The target was a response regulator receiver domain-containing protein from Rhodospirillales bacterium URHD0017.

Target sequence: MTGTRVLVVEDESLLAETLCDLMRDGGCEPVGPAATVAEALRLIEQGGIDVALLDIRLKQETSFAVAYALRQRGIPWLFLTSYAQHQLPDDLGDALLVEKPFSPPALIETVRRLAEGLPCQSSVASRT

Starting nanobody binder, numbered sequentially along its chain: QVQLQESGGGLVQAGDSLRLSCTTSGSIFRRYSIGWFRQAPGEEREFGASIHSNRLTFYADSVKGRFTISRDNAKNTVYLQMNSLKAEDTAVYYCAASRLILSFTEGTPAYWGQGTQVTVSS

In silico complex, binder last:
Amino acid sequence: MTGTRVLVVEDESLLAETLCDLMRDGGCEPVGPAATVAEALRLIEQGGIDVALLDIRLKQETSFAVAYALRQRGIPWLFLTSYAQHQLPDDLGDALLVEKPFSPPALIETVRRLAEGLPCQSSVASRT
Amino acid sequence: QVQLQESGGGLVQAGDSLRLSCTTSGSIFRRYSIGWFRQAPGEEREFGASIHSNRLTFYADSVKGRFTISRDNAKNTVYLQMNSLKAEDTAVYYCAASRLILSFTEGTPAYWGQGTQVTVSS
């Protein structure tokens, strides 16, 4: 396995596929996608995840439990949100938030920075 | 009311250095991305640099390598160290704060300072 392994937690299948394609274009390896907290937690338990992208709102739940599991393992993450969400649990109040829609190059750069220098090479890295 | 207060602007010559400061409330300082935007006369405001409470930093390509953003948690203050200044760096510099990562937000942060003028003469 080469490249940064990025867990994608998103219940909307088209957006989940888009995020996975963006991660591949950025030279990363998408893990999942997971549409539920239960799926995401299983993938986290398997190990080998370097960073995660979490949509805050899933079909019938939030992804906060996934964030807590990632914190427990020291795995960095960011939240994706359709609104400027600011009603996070207090102990997640310093989490990184990205509003949808987002700039693909900026998202890829943020993932790369969170992975702290792990390779995440993209043929489109200079694009907006 | 929560406020962002900039200081440190002024007139300098090309090649000089200047340090800007932005002081915030403790609640903003702990939870928000804090950064700097700049606006030259007749131009749109552009992102410069930002730092989050976990110290993750972002820089615009135009300033990368010349500007360094940092934070002092004891003073609730974010600094922008600007080195090797050029005439094209002349602008009003605004401190801004957002719950969103500032490198993704083009001019929609939740809070803005009043701005401090930086003028670089050749």

All structures and effects on binding were computed predictions, not measurements.

## Step 1: Positions 31 and 99

Changing R to Q at position 31 (CDR1) and R to E at position 99 (CDR3) likely gave a poorer binder than the starting design. Both edits removed positive charge, but neither design had a reliable placement on the target, so no contact could explain the result. The starting sequence remained the working design.

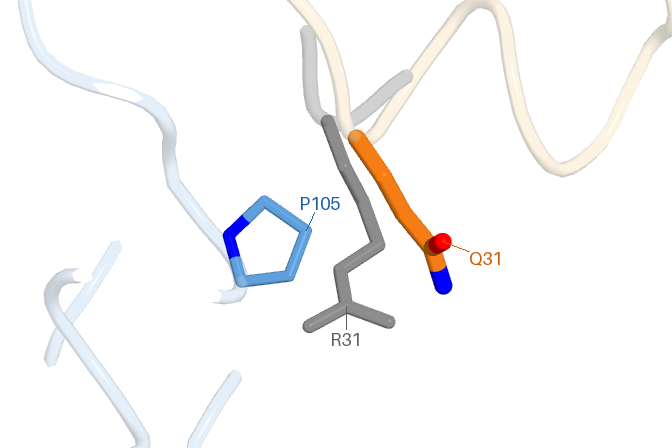
R to Q at position 31 near target P105, with the old binder laid onto the new pose, the old side chain gray, the new one orange and the target blue. In every panel, a dashed line is a polar contact in that particular model; the text goes by what most predictions agree on, which may be fewer bonds.

## Step 2: Positions 56 and 100

With L to K at position 56 (CDR2) and L to V at position 100 (CDR3), computed affinity declined relative to the working design. The binder's placement stayed uncertain, leaving the cause unknown, and both edits were discarded.

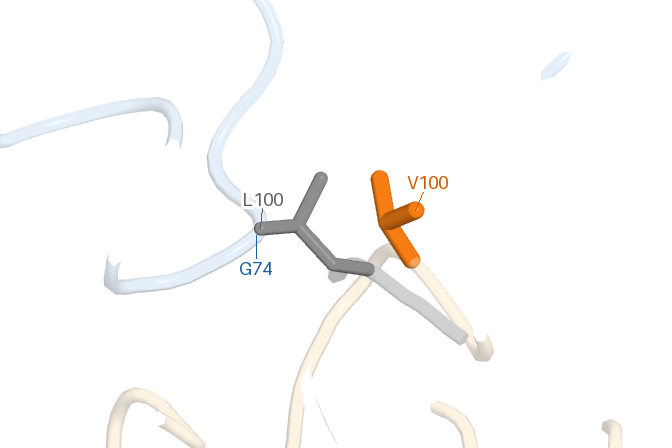
L to V at position 100 near target G74, with the old binder laid onto the new pose.

## Step 3: Position 54

According to the prediction, N to Y at position 54 in CDR2 likely diminished binding. The aromatic side chain brought no trustworthy pose to interpret, and N54 stayed.

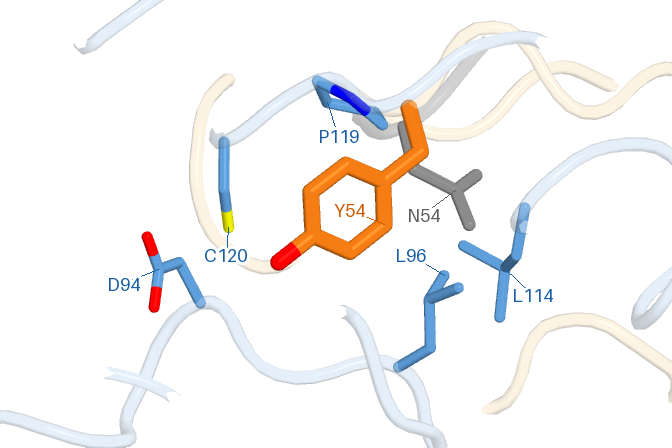
N to Y at position 54 near target D94, L96 and L114, with the old binder laid onto the new pose.

## Step 4: Position 54

Through N to Q at position 54, the modelled interaction was greatly reinforced. The binder now had a defined pose, in which Q54 hydrogen-bonded to the backbone of target D94 and lay against L96 in the same loop. Glutamine carries asparagine's amide one methylene farther out, so it probably supplied the reach this backbone required without tyrosine's bulk. Q54 entered the working design.

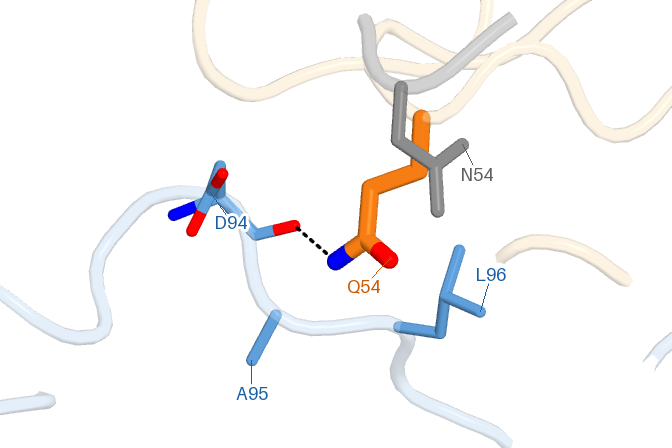
N to Q at position 54, with target D94, A95 and L96.

## Step 5: Positions 55 and 104

When the binder carried R to G at position 55 (CDR2) and F to W at position 104 (CDR3), its predicted affinity rose sharply. R55 had made no lasting contact, and G55 only grazed target P119 and C120. Neither aromatic residue at position 104 engaged the target consistently.

The pose shifted, however. Binder H52 gained hydrogen bonds to the backbone of target D94 and A95, while binder R99 lost its bond to the A95 backbone. A small, flexible glycine may have let CDR2 settle against this loop, but the two edits' contributions could not be separated. Both were kept.

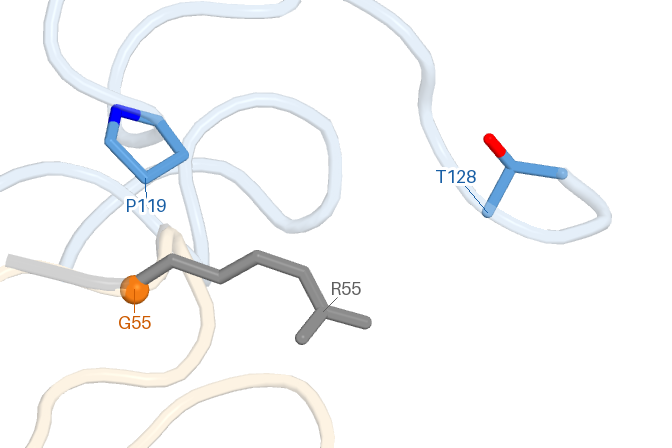
R to G at position 55, with target P119 and T128.

## Step 6: Positions 31 and 58

Changing R to S at position 31 and F to Y at position 58 (CDR2) likely left the binder on par with the working design. R31 had rested against target G93, whereas S31 only brushed G93 and D94. F58 had skimmed target helix residues T110 and R113; Y58 hydrogen-bonded to the first and packed against the second. Binder L56 also gained contact with target L96. Gains and losses may have cancelled, and neither edit was kept.

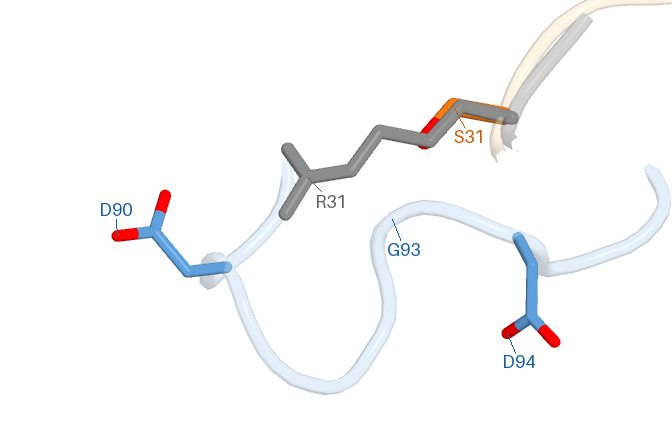
R to S at position 31, with target D90, G93 and D94.

## Step 7: Positions 52 and 102

With H to L at position 52 (CDR2) and L to M at position 102 (CDR3), computed affinity declined steeply. H52 had bonded to the backbone of target D94 and A95 and touched L96, while binder L102 had lain against target V98 and A106. The variant had no dependable pose at all. Leucine's side chain cannot form hydrogen bonds, a plausible cause, although methionine may also have fitted poorly. Both edits were dropped.

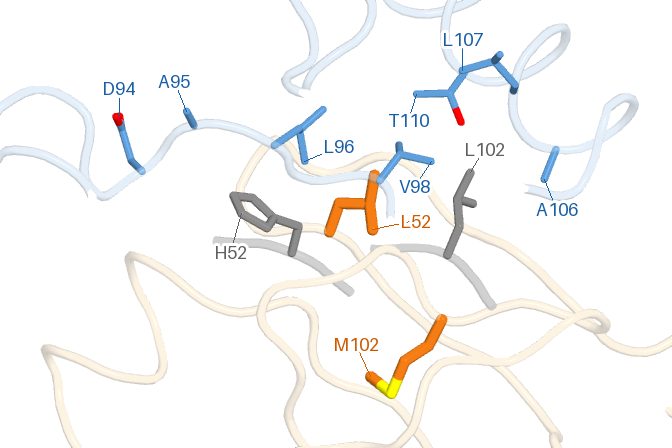
H to L at position 52 and L to M at position 102, with target D94, A95, L96, V98 and A106.

## Step 8: Positions 103 and 109

The prediction indicated that S to P at position 103 and P to I at position 109, both in CDR3, likely enhanced binding. S103 had made no persistent contact, but P103 packed against target E99, and neighboring binder L102 gained a backbone-to-backbone hydrogen bond with that strand residue. Proline restricts the backbone and may have held CDR3 in a shape suited to strand pairing. Position 109 had no stable contact before or after, though an indirect contribution remained possible. Both edits joined the working design.

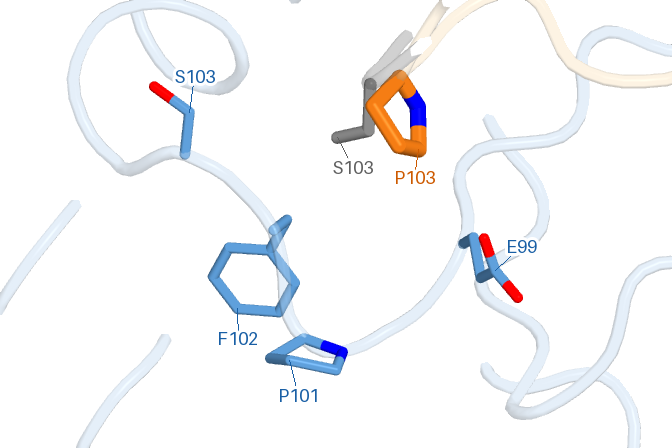
S to P at position 103, with target E99, P101 and F102.

## Step 9: Positions 30 and 52

With R to K at position 30 (CDR1) and H to V at position 52, the modelled interaction was undermined. Either residue at position 30 merely grazed target D94. V52 still touched target L96 but lost histidine's packing against D94 and its bonds to the D94 and A95 backbone. As in step 7, a purely hydrophobic side chain seemed insufficient here. Neither edit was retained.

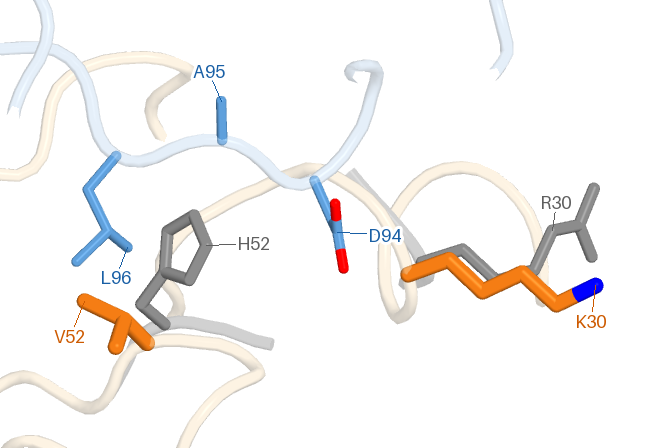
H to V at position 52 and R to K at position 30, with target D94, A95 and L96.

## Step 10: Positions 101 and 105

When the binder carried I to V at position 101 and T to W at position 105, both in CDR3, its expected affinity fell. V101 preserved the backbone bond with target L97 and the packing against L96 but, being one carbon smaller, lost contact with V98. That lost hydrophobic contact was a plausible cause, although an indirect effect of position 105, which engaged the target steadily in neither form, was not excluded. The working design stood.

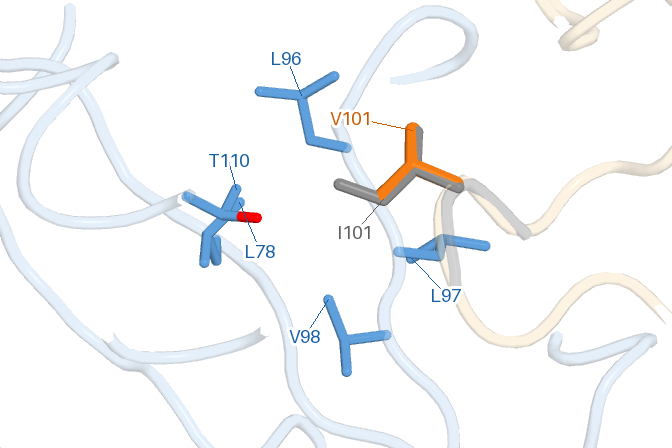
I to V at position 101, with target L96, L97 and V98.

## Step 11: Positions 53 and 56

Changing S to N at position 53 and L to F at position 56, both in CDR2, likely made a poorer binder than the working design. Position 53 only brushed target D94 either way. L56 had packed against target R113, and the larger F56 also reached L96 and L114. These added contacts did not explain the decline, and the edits were set aside.

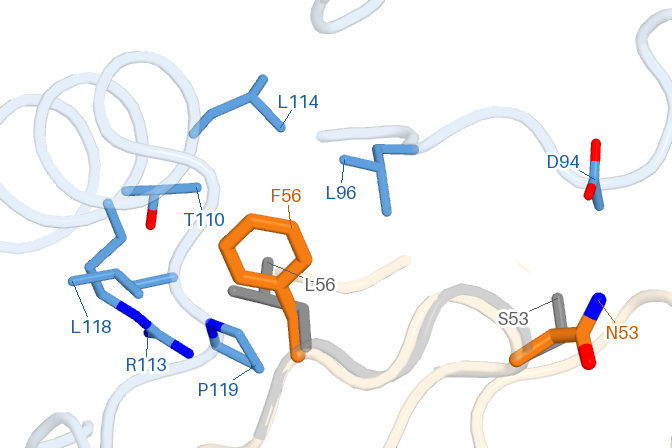
L to F at position 56 and S to N at position 53, with target D94, L96, R113 and L114.

## Step 12: Positions 54 and 100

With Q to I at position 54 and L to F at position 100, computed affinity dropped far below that of the working design. I54 still touched target L96 but lacked the amide that had bonded to the D94 backbone, and binder H52 lost its bond there too. F100 kept leucine's contacts with target A84, L97, V98 and E99 and added T81. Binder R31 traded a salt bridge with target D90 for one with D94, and binder R99 regained its bond to the target A95 backbone. The new contacts apparently could not replace the lost ones, though either edit might have been responsible. Both were discarded.

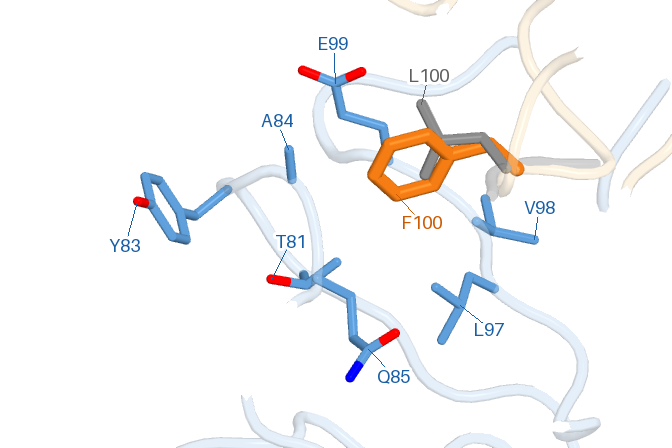
L to F at position 100, with target T81, A84, L97, V98 and E99.

## Step 13: Positions 56 and 100

By the prediction, L to P at position 56 and L to I at position 100 likely diminished binding greatly. P56 contacted target L96 and C120 instead of R113. I100 kept target L97 and E99 but lost A84 and V98, and binder H52 lost its bond to the target D94 backbone. Proline may have distorted CDR2, while isoleucine, branching closer to the backbone, may have filled leucine's space poorly. Neither was kept.

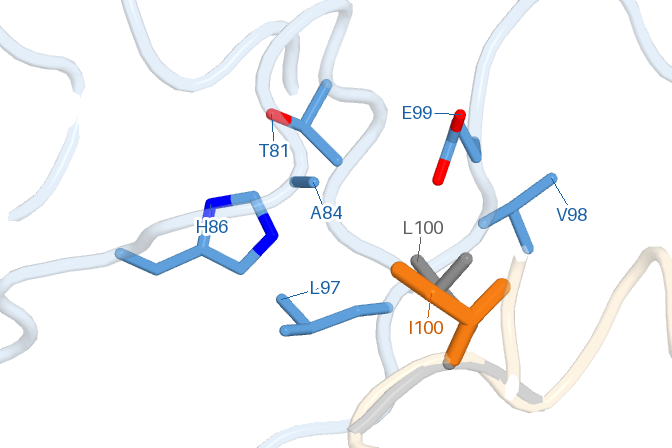
L to I at position 100, with target A84, L97, V98 and E99.

## Step 14: Positions 31 and 99

Through R to I at position 31 and R to V at position 99, the modelled interaction was severely weakened. I31 remained against target G93 but could not form arginine's salt bridge with D90. V99 kept the contact with target H86 and added L97. Losing the charge pair probably mattered, though neither edit was tested alone. Both arginines stayed.

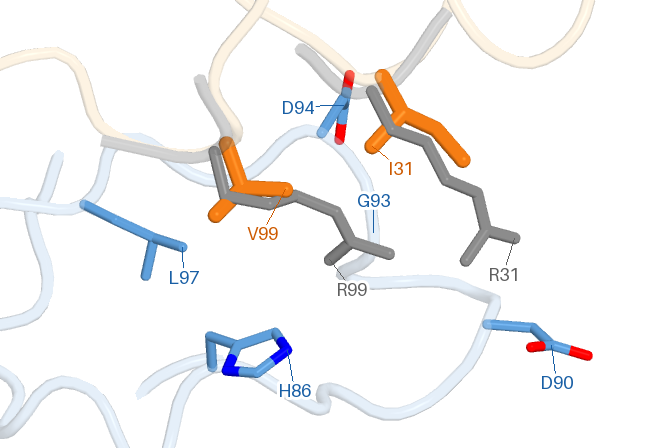
R to V at position 99 and R to I at position 31, with target H86, D90, G93 and L97.

## Step 15: Positions 31 and 100

When the binder carried R to Y at position 31 and L to K at position 100, its predicted affinity fell. Y31 lay against target G93 and D94 but gave up the D90 salt bridge. K100 formed a salt bridge with target E99 and still touched L97, yet lost A84 and V98. The new charge pair seemingly did not repay these losses, and the edits were rejected.

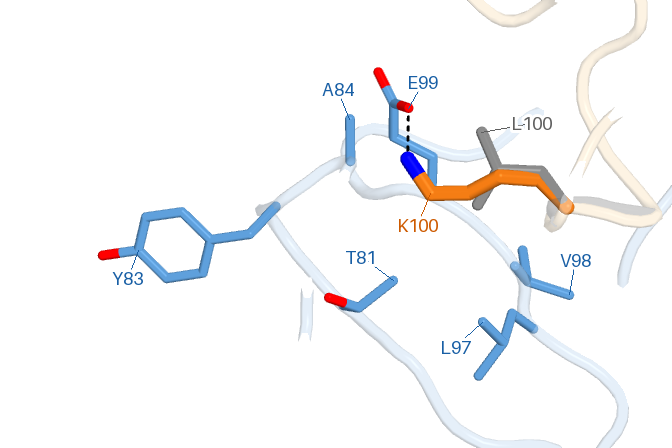
L to K at position 100, with target A84, L97, V98 and E99.

## The resulting design

The best design was the one reached in step 8, predicted to bind far better than the start and with a confidently modelled interface. It carried N to Q at position 54, R to G at 55, S to P at 103, F to W at 104 and P to I at 109.

Final sequence: QVQLQESGGGLVQAGDSLRLSCTTSGSIFRRYSIGWFRQAPGEEREFGASIHSQGLTFYADSVKGRFTISRDNAKNTVYLQMNSLKAEDTAVYYCAASRLILPWTEGTIAYWGQGTQVTVSS

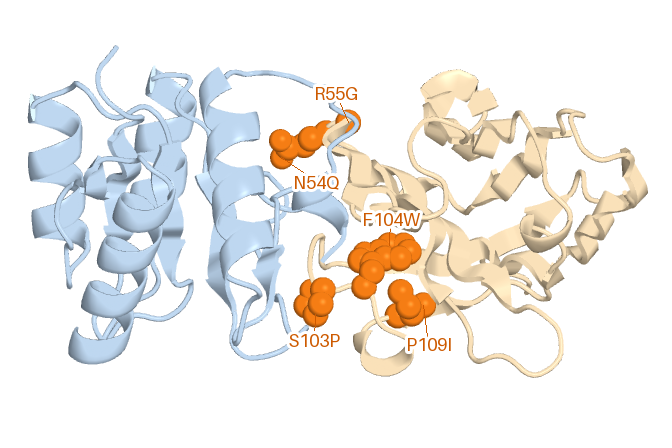
The final complex, with the target pale blue, the binder pale orange and side chains that differ from the start as orange spheres.

The predictions favored a binder that gripped the target's loop and strand from D94 to E99, largely through their backbone. In CDR2, this meant hydrogen-bonding side chains of suitable reach, H52 and Q54. In CDR3, it meant aliphatic L100, I101 and L102 packed around target V98, the latter two pairing backbones with the strand, followed by a rigid P103. At the margins, the favored binder set positively charged R31 against target D90, R99 against target H86, and L56 and T57 against target R113.

The predictions disfavored hydrophobic replacements at binder positions 52 and 54, a smaller residue at 101, substitutes for leucine at 56 and 100, and loss of the R31 salt bridge. Only position 54 was edited alone, so the other preferences were inferred from paired edits. Additional contacts were not in themselves a sign of better predicted binding.